A tyrosine on a strand of the target, a phosphoribulokinase/uridine kinase domain-containing protein, lies where a strand and a helix of the starting 66-residue minibinder meet its surface. All structures and binding outcomes here are computed, and none comes from an experiment.

Target sequence: MIKILGDKKIFKKEHFKIKDLILPKIIKKYYHCNMVVTIGGESGTGKTEVASLLQESLWENNRIRCKIIHEDDYYIVLWNERNKLRKKSGINSVGMNEIDWLKINKIVDDFKNEKKKLYVQRIHKYTNSIEYVITNSKYIDILIIEGLYTNNLDRKDFGIYLEGTYKDTKKFREERQKEVINNFRIKVLKQEHKEVLKTKKMSDLIIPFLNKVK

Starting binder: MERDLSEELVEEVLREMRKVMKDVDVRVYIDGDDLLVLFVPDGSNVPYDVILKLLEVLEEMYERSR

A model of the two together, with the target as the first chain:
């Protein structure tokens, strides 16, 4: 990769199995343009990888075009200041309220109202800069929104919840080297678990955590 | 700017934005069919409705140049 936006992807066979479970259900529900799909779950459950595999498969198999929106690009407080604020405010500040739902909901509303252009946000982690992507919604059949709490979105058409707790995902999180592993990060993961679990009841499809192949 | 956009109009828009968002610069890139707009520094002090107005102007200029 010449330019790195967001987290590095490492594809495991479990991700392909999850994609294969989801793909037919999306195809069955896809009747016309402007479908909103959410992929939610805790850190390390494979949300980003599964979203990418779904996008690829929907295009290759069905010529269905997907745009992926990453919830991680919509934190109100940028990455370099987020943990400082969490420590000041206390661990209970970690959760859904850290996400700029006004911006995400505007994208969903614009997409469903068939606005010609969508204004999507990306965060440049290394420069801590905000990049706006102006994209033609005419070329988007499915909007995939992936992130911890995405099943909380009211206007989703199909919500997918990937099971797996911070304990289940430890090895995969370490392999990705996404985060510094320390006691504060563990406290954050525990609080995220509580917050993510609240969204499970709002999902349409729950994918159990897939262990290694026996 | 990476495209043959009206430099005069772009400079006028940036001049008006500079009144609202001191010391912020805008970089524009093209990636396939997408127009990418990067704020330097991060643009966190710019009101979002101002950002949306700039994006609308840049999008219109880009569509005319296509």
């Amino acid at each position: 990769m010449i330019k790195i936006l967001g987290d590095k992807k490492i594809f495991k066979k479990e991700h392909f199995k999850i994609k294969d479970l989801i793909l037919p259900k999306i195809i069955k529900k896809y009747y016309h343009c402007n479908m909103v799909v959410t992929i939610g779950g805790e850190s390390g459950t494979g949300k980003t990888e599964v979203a990418s595999l779904l996008q690829e498969s929907l295009w290759e198999n069905n010529r269905i075009r997907c745009k992926i929106i990453h919830e991680d690009d919509y934190y109100i407080v940028l990455w370099n200041e987020r943990n400082k604020l969490r420590k000041k405010s206390g661990i209970n500040s970690v959760g859904m309220n850290e996400i700029d739902w006004l911006k995400i909901n505007k994208i969903v509303d614009d997409f469903k109202n068939e606005k010609k252009k969508l204004y999507v946000q990306r965060i440049h982690k290394y420069t801590n800069s905000i990049e706006y992507v102006i994209t033609n919604s005419k070329y988007i059949d499915i909007l995939i929104i992936e992130g911890l709490y995405t099943n909380n979105l009211d206007r989703k058409d199909f919500g997918i919840y990937l099971e797996g707790t911070y304990k289940d995902t430890k090895k995969f999180r370490e392999e990705r080297q996404k985060e510094v592993i320390n006691n504060f990060r563990i406290k954050v993961l525990k609080q995220e678990h509580k917050e993510v679990l609240k969204t499970k009841k709002m999902s349409d499809l729950i994918i159990p955590f897939l262990n290694k192949v026996k | 700017m990476e495209r043959d956009l009206s430099e005069e109009l772009v400079e006028e828009v940036l001049r008006e934005m500079r009144k609202v968002m001191k010391d912020v610069d805008v970089r524009v890139y093209i990636d396939g069919d997408d127009l990418l707009v990067l704020f330097v520094p991060d643009g966190s002090n710019v009101p979002y409705d101002v950002i949306l107005k700039l994006l609308e102007v840049l999008e219109e200029m880009y569509e005319r140049s296509r």

That tyrosine is the target's Tyr132. The binder's second strand pairs with target residues 130 to 134 through backbone hydrogen bonds, while its second helix covers the target's Tyr132 and Tyr119 and reaches Lys103 and Lys117. All mutations are in the binder, and each mutant is compared with its parent, the best design up to that point.

## Mutant 1

With valine in place of Tyr48 and leucine in place of Ile51, the binder scores far below the parent. Both original helix residues rest on the target's Tyr132, and Tyr48 also meets its Lys103. Valine is probably too short to span that surface, but no reliable complex emerges to show it.

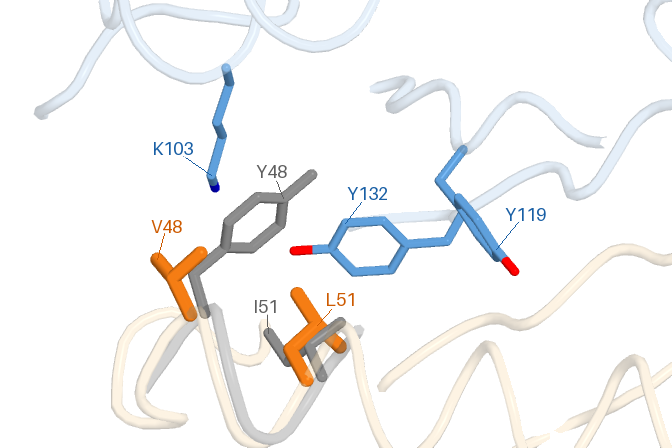
Valine in place of Tyr48 and leucine in place of Ile51 near target Lys103, Tyr119 and Tyr132, with old side chains gray, new ones orange and target residues blue. Each close-up shows one of several predicted models, with close polar atoms joined by dashes; the text follows the consensus of the predictions, so the two can differ.

## Mutant 2

Tyrosine in place of Asp34 and methionine in place of Tyr48 make binding much less likely, by the model. In the parent's strand, Asp34 touches the target's Val133 and hydrogen-bonds to Thr135. A bulky ring may disturb that bond, while methionine lacks the flat face of Tyr48. The pose is too uncertain to separate these explanations.

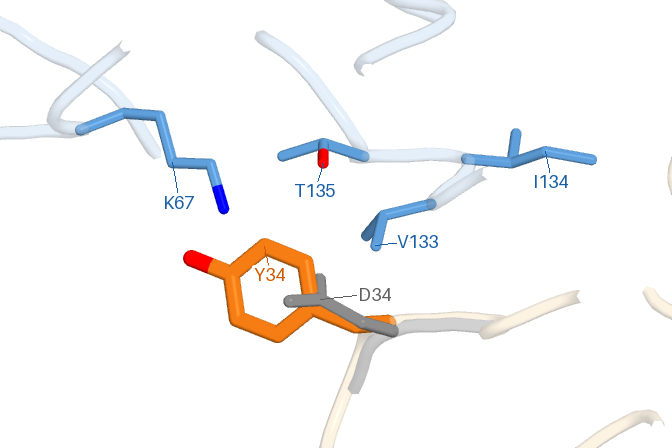
Tyrosine in place of Asp34, with target Lys67, Val133 and Thr135.

## Mutant 3

Asparagine in place of Asp42 and Glu63, together with arginine in place of Tyr48 and Glu56, is predicted to be deleterious. The mutant cannot be placed dependably. It gives up the charge behind Glu63's salt bridge to the target's Lys117 and adds positive charge to a helix facing target lysines, so repulsion is a plausible cause.

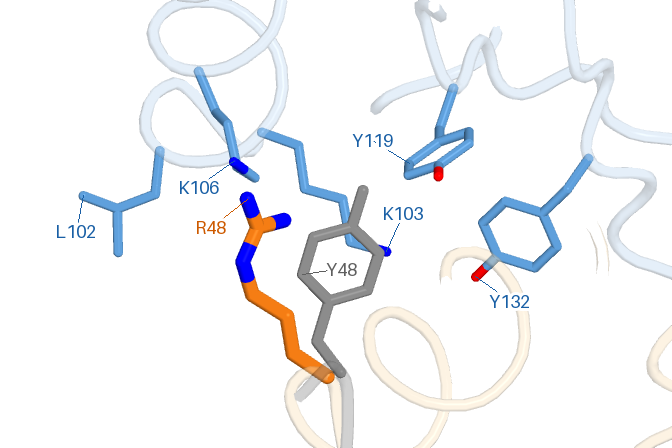
Arginine in place of Tyr48, laid onto the parent's pose, with target Lys103, Lys106 and Tyr132.

## Mutant 4

This mutant has serine in place of Asp33, histidine in place of Asp34, methionine in place of Leu36 and alanine in place of Leu55. Predicted affinity falls sharply, leaving no clear binding mode. The parent's Leu55 sits against the target's Tyr119, Tyr132 and Ile134, where alanine would likely leave a cavity. The strand mutations may also disturb contacts with the target's Val133.

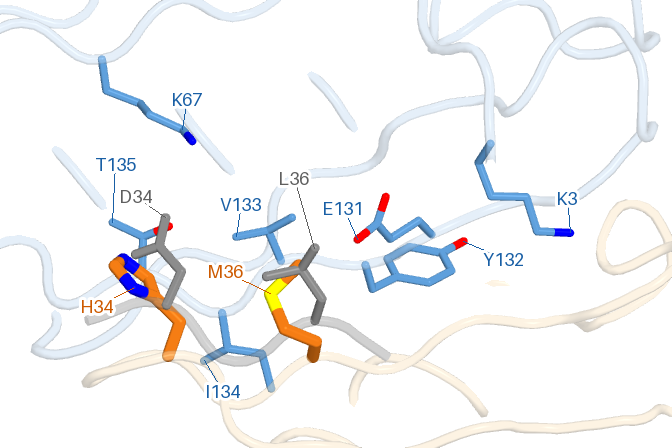
Histidine in place of Asp34 and methionine in place of Leu36, with target Glu131, Val133 and Thr135.

## Mutant 5

Tryptophan in place of Val37, isoleucine in place of Leu38, serine in place of Asp42 and phenylalanine in place of Glu63 yield a binder predicted to bind far more weakly. Its position is unresolved. The parent's Val37 shares a backbone hydrogen bond with the target's Tyr132, and a large ring could crowd that pairing. Phenylalanine also cannot keep the salt bridge to the target's Lys117.

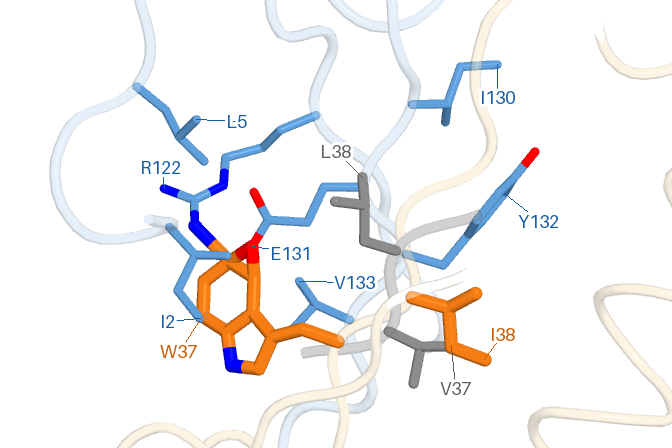
Tryptophan in place of Val37 and isoleucine in place of Leu38, with target Ile130, Glu131 and Tyr132.

## Mutant 6

With arginine in place of Asp34, lysine in place of Leu35, and isoleucine in place of both Leu36 and Leu55, the design is much less likely to bind, by the model. The parent's Leu35 meets the target's Ile134 through both a backbone hydrogen bond and nonpolar contact. Lysine would bring a charge to that spot, one possible reason that no convincing complex forms.

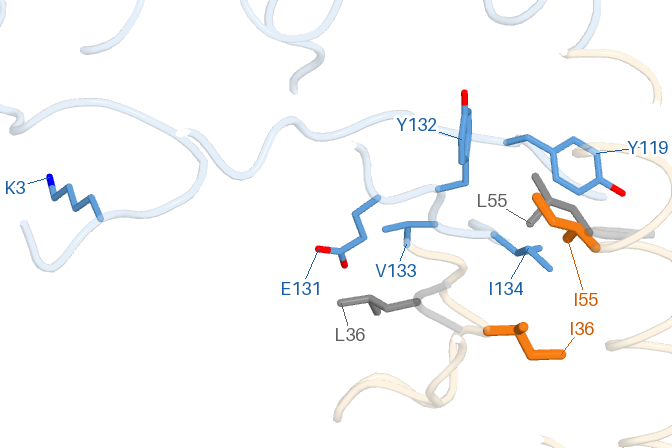
Isoleucine in place of Leu55 and Leu36, with target Tyr119, Tyr132, Val133 and Ile134.

## Mutant 7

Leucine in place of Asp33, glutamate in place of Asp34, asparagine in place of Asp42 and valine in place of Ile51 are together predicted to be about neutral. Leu33 leans on the target's Thr135 and Ile140 and forms a backbone hydrogen bond with Asn136. Glu34 trades the hydrogen bond to the target's Thr135 for salt bridges with Lys67 and Arg122. Val51 still touches the target's Tyr132, while Asn42 only grazes the surface.

The binder also loses contacts from Leu38 to the target's Glu131 and from Glu59 to its Ile134, so gains and losses may cancel. The starting design remains the parent.

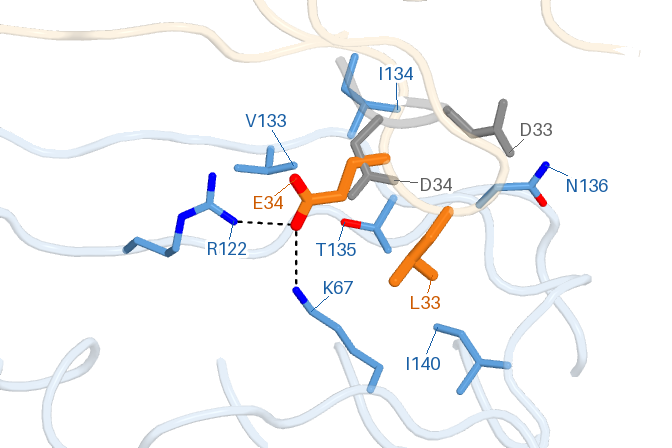
Glutamate in place of Asp34 and leucine in place of Asp33, with target Lys67, Arg122, Thr135 and Asn136.

## Mutant 8

Valine in place of Leu36 and leucine in place of Tyr48 lower the predicted affinity. The parent's Leu36 lies across the target's Glu131 and Val133. Both replacements are smaller and may cover less of the target, although no trustworthy pose confirms this.

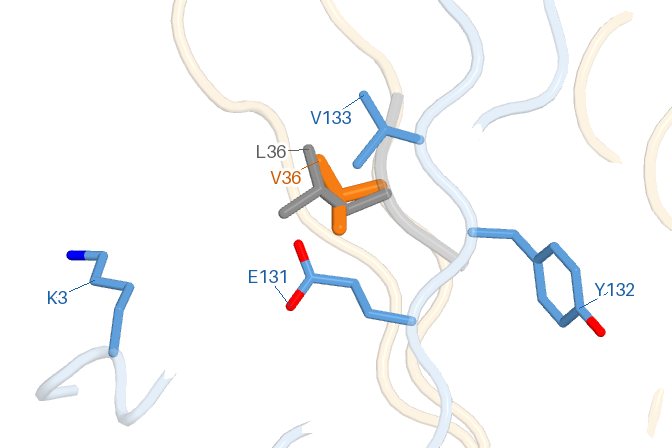
Valine in place of Leu36, with target Glu131 and Val133.

## Mutant 9

The binder with asparagine in place of Leu38 and tyrosine in place of Leu55 scores far below the parent. The model finds no settled arrangement. Asparagine offers less nonpolar surface to the target's Ser129 and Glu131, and tyrosine may not fit between its Tyr119, Tyr132 and Ile134. Smaller, differently branched and larger residues at binder position 55 have all accompanied steep predicted losses, suggesting a snug fit for leucine.

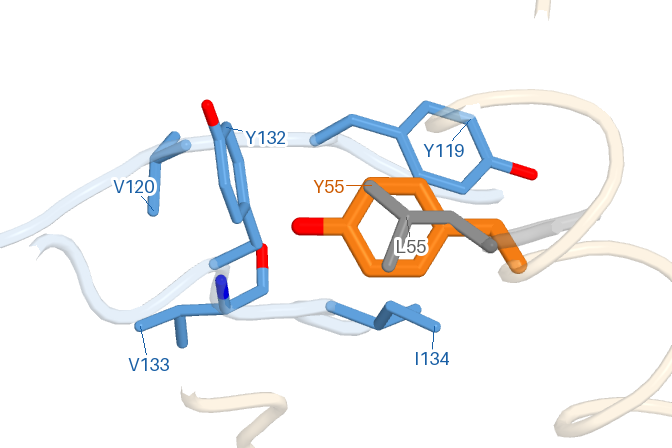
Tyrosine in place of Leu55, with target Tyr119, Tyr132 and Ile134.

## Mutant 10

Tyrosine in place of Leu38 and glutamine in place of Glu56 are predicted to be beneficial, and this mutant becomes the parent. Tyr38 keeps contact with the target's Glu131 and adds hydrogen bonds to it and to His124, which leucine's side chain cannot make. Gln56 rests on the target's Tyr119 as glutamate did. The new bonds are the likelier explanation, though neither mutation is tested alone.

Meanwhile, the binder's Phe39 loses its backbone bond to the target's Ile130, Asp42 leaves the target's Leu78, and Tyr48 leaves its Tyr132.

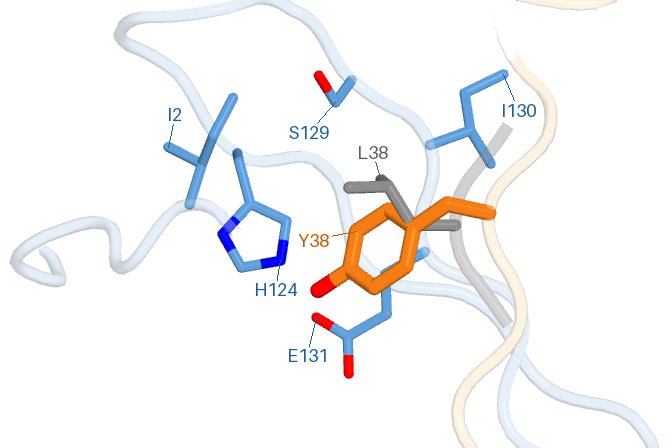
Tyrosine in place of Leu38, with target His124, Ser129 and Glu131.

## Mutant 11

With asparagine in place of Asp33 and threonine in place of Val57, predicted affinity rises, and both mutations are carried forward. Asn33 touches the target's Tyr139 just as the parent's aspartate does, and binder position 57 makes no lasting contact either way. The binder's Glu59 even loses a hydrogen bond to the target's Tyr119. The contacts do not explain the gain.

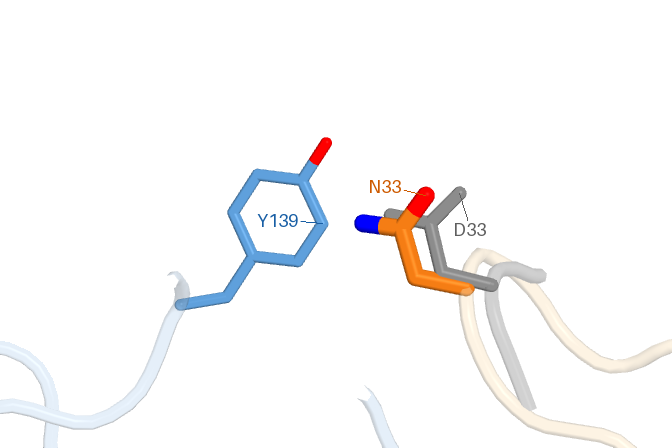
Asparagine in place of Asp33, with target Tyr139.

## Mutant 12

Glutamine in place of Asp31 and alanine in place of Tyr48 are predicted to be strongly deleterious. The complex is no longer well defined. The binder's Asp31, on the first strand, has no persistent target contact, whereas Tyr48 lies against the target's Lys103. Removal of the ring is therefore the more probable cause.

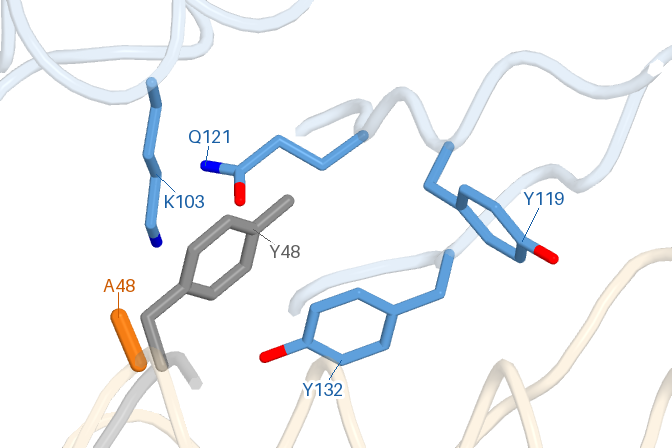
Alanine in place of Tyr48, with target Lys103 and Tyr132.

## Mutant 13

This mutant carries proline in place of Glu2, alanine in place of Met17, phenylalanine in place of Tyr29 and tryptophan in place of Tyr48. It is predicted to bind more tightly and becomes the parent. Trp48 keeps the contact with the target's Lys103 and regains Tyr132, although the binder's Leu52 slips off the target's Lys106.

A broad aromatic ring plausibly suits both the lysine's hydrocarbon stem and the neighboring tyrosine, consistent with the losses seen with nonaromatic residues here. The other new side chains make no sustained target contact, but could contribute through the binder's fold.

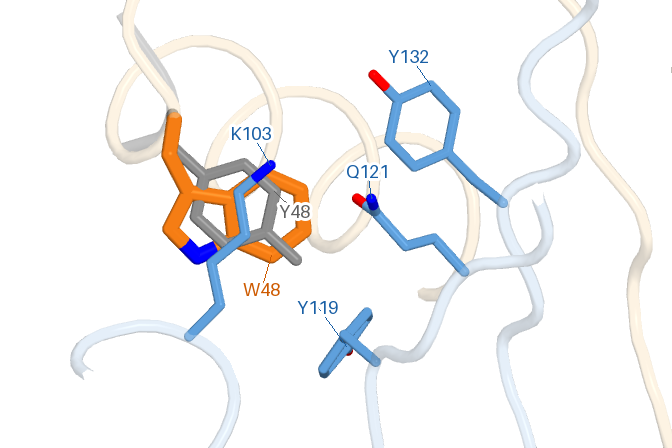
Tryptophan in place of Tyr48, with target Lys103, Tyr119 and Tyr132.

## Mutant 14

Leucine in place of Asp49 and isoleucine in place of Leu52 leave the binder less likely to bind, by the model. Ile52 keeps the target's Tyr119 and adds Lys106, which Leu49 only brushes, so the contacts do not account for the decline. Isoleucine's weaker preference for helices, or the loss of negative charge near target lysines, may matter.

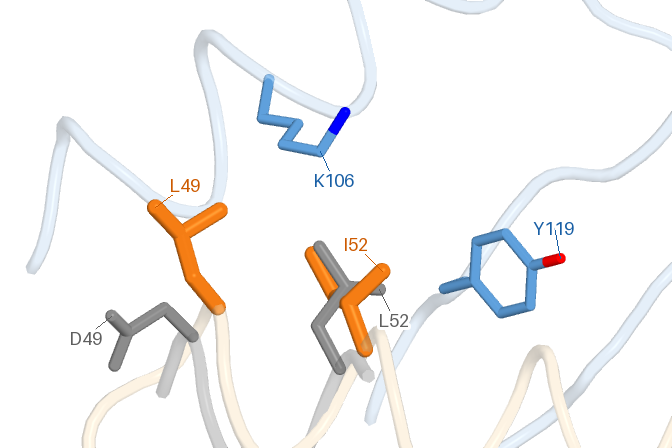
Isoleucine in place of Leu52 and leucine in place of Asp49, with target Lys106 and Tyr119.

## Mutant 15

With lysine in place of Leu35 and Ser44, serine in place of Phe39 and valine in place of Gly43, predicted affinity falls steeply. No credible pose remains. The parent's loop residues 43 and 44 hardly reach the target, but Leu35 and Phe39 cover its Ile134 and Tyr132. Making both strand residues polar probably strips away useful nonpolar contact.

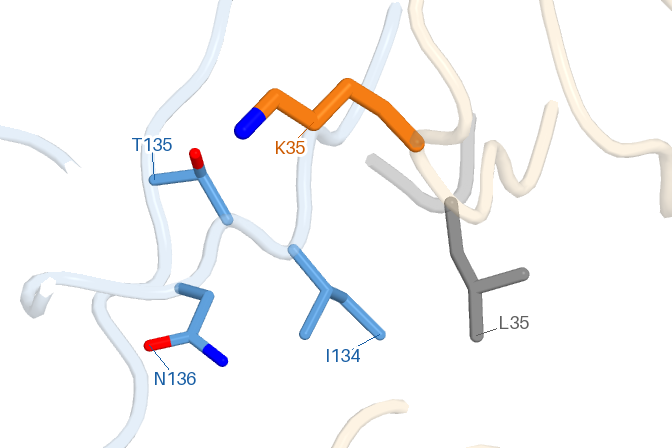
Lysine in place of Leu35, laid onto the parent's pose, with target Ile134, Thr135 and Asn136.

## Mutant 16

Arginine in place of Leu36 and glycine in place of Asp42 give a design that scores below the parent. Arg36 retains contact with the target's Glu131 and Val133 and adds a salt bridge to Glu131, while the binder's Tyr38 gains contact with the target's His124. Gly42 loses the loop's contact with the target's Ile130. That loss or a floppier loop may outweigh the salt bridge, or arginine may simply fit less well than leucine.

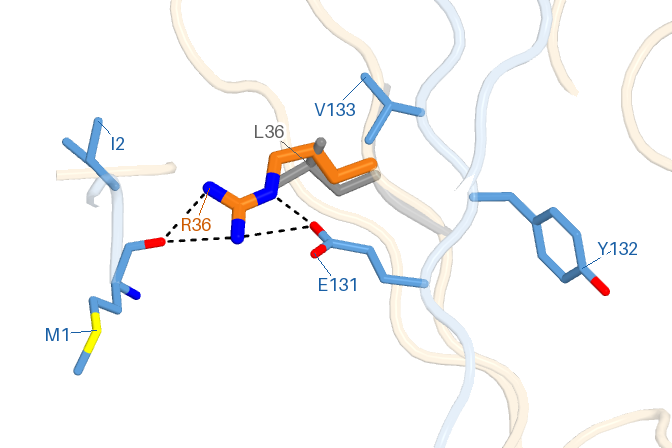
Arginine in place of Leu36, with target Glu131 and Val133.

## What the predictions favor

The best design is mutant 13, which includes the mutations of mutants 10 and 11. It scores far above the starting binder, and its interface is modelled with confidence.

Final binder: MPRDLSEELVEEVLREARKVMKDVDVRVFIDGNDLLVYFVPDGSNVPWDVILKLLQTLEEMYERSR

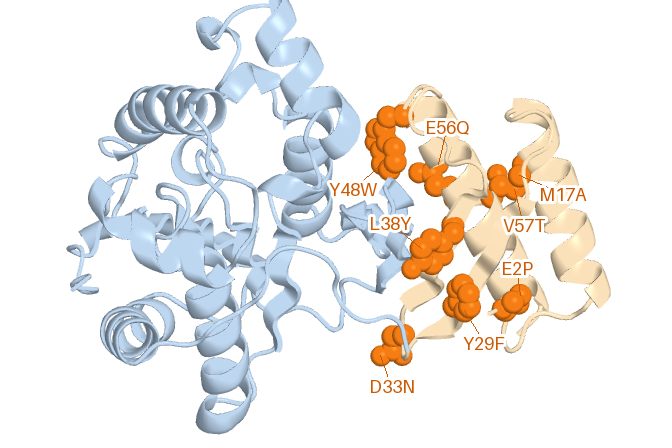
The final complex, with the target pale blue, the binder pale orange and side chains that differ from the start as orange spheres.

Every mutant combines mutations, so the preferences at single positions are inferences. The predictions favor a binder strand paired with the target's Tyr132 and Ile134 through the backbones of Val37 and Leu35. They favor nonpolar side chains at binder positions 35, 36, 37 and 39, an acidic residue at 34, and tyrosine at 38 to hydrogen-bond with the target's Glu131.

On the binder's helix, they favor a large aromatic residue at 48, against the target's Lys103 and Tyr132. Ile51, Leu52 and Leu55 cover the target's Tyr132 and Tyr119, and Glu59 and Glu63 form salt bridges with its Lys117. The model disfavors designs with a nonaromatic residue at binder position 48, lysine at 35, a bulky ring at 37, a replacement for Leu36 or Leu55, or no negative charge at 63.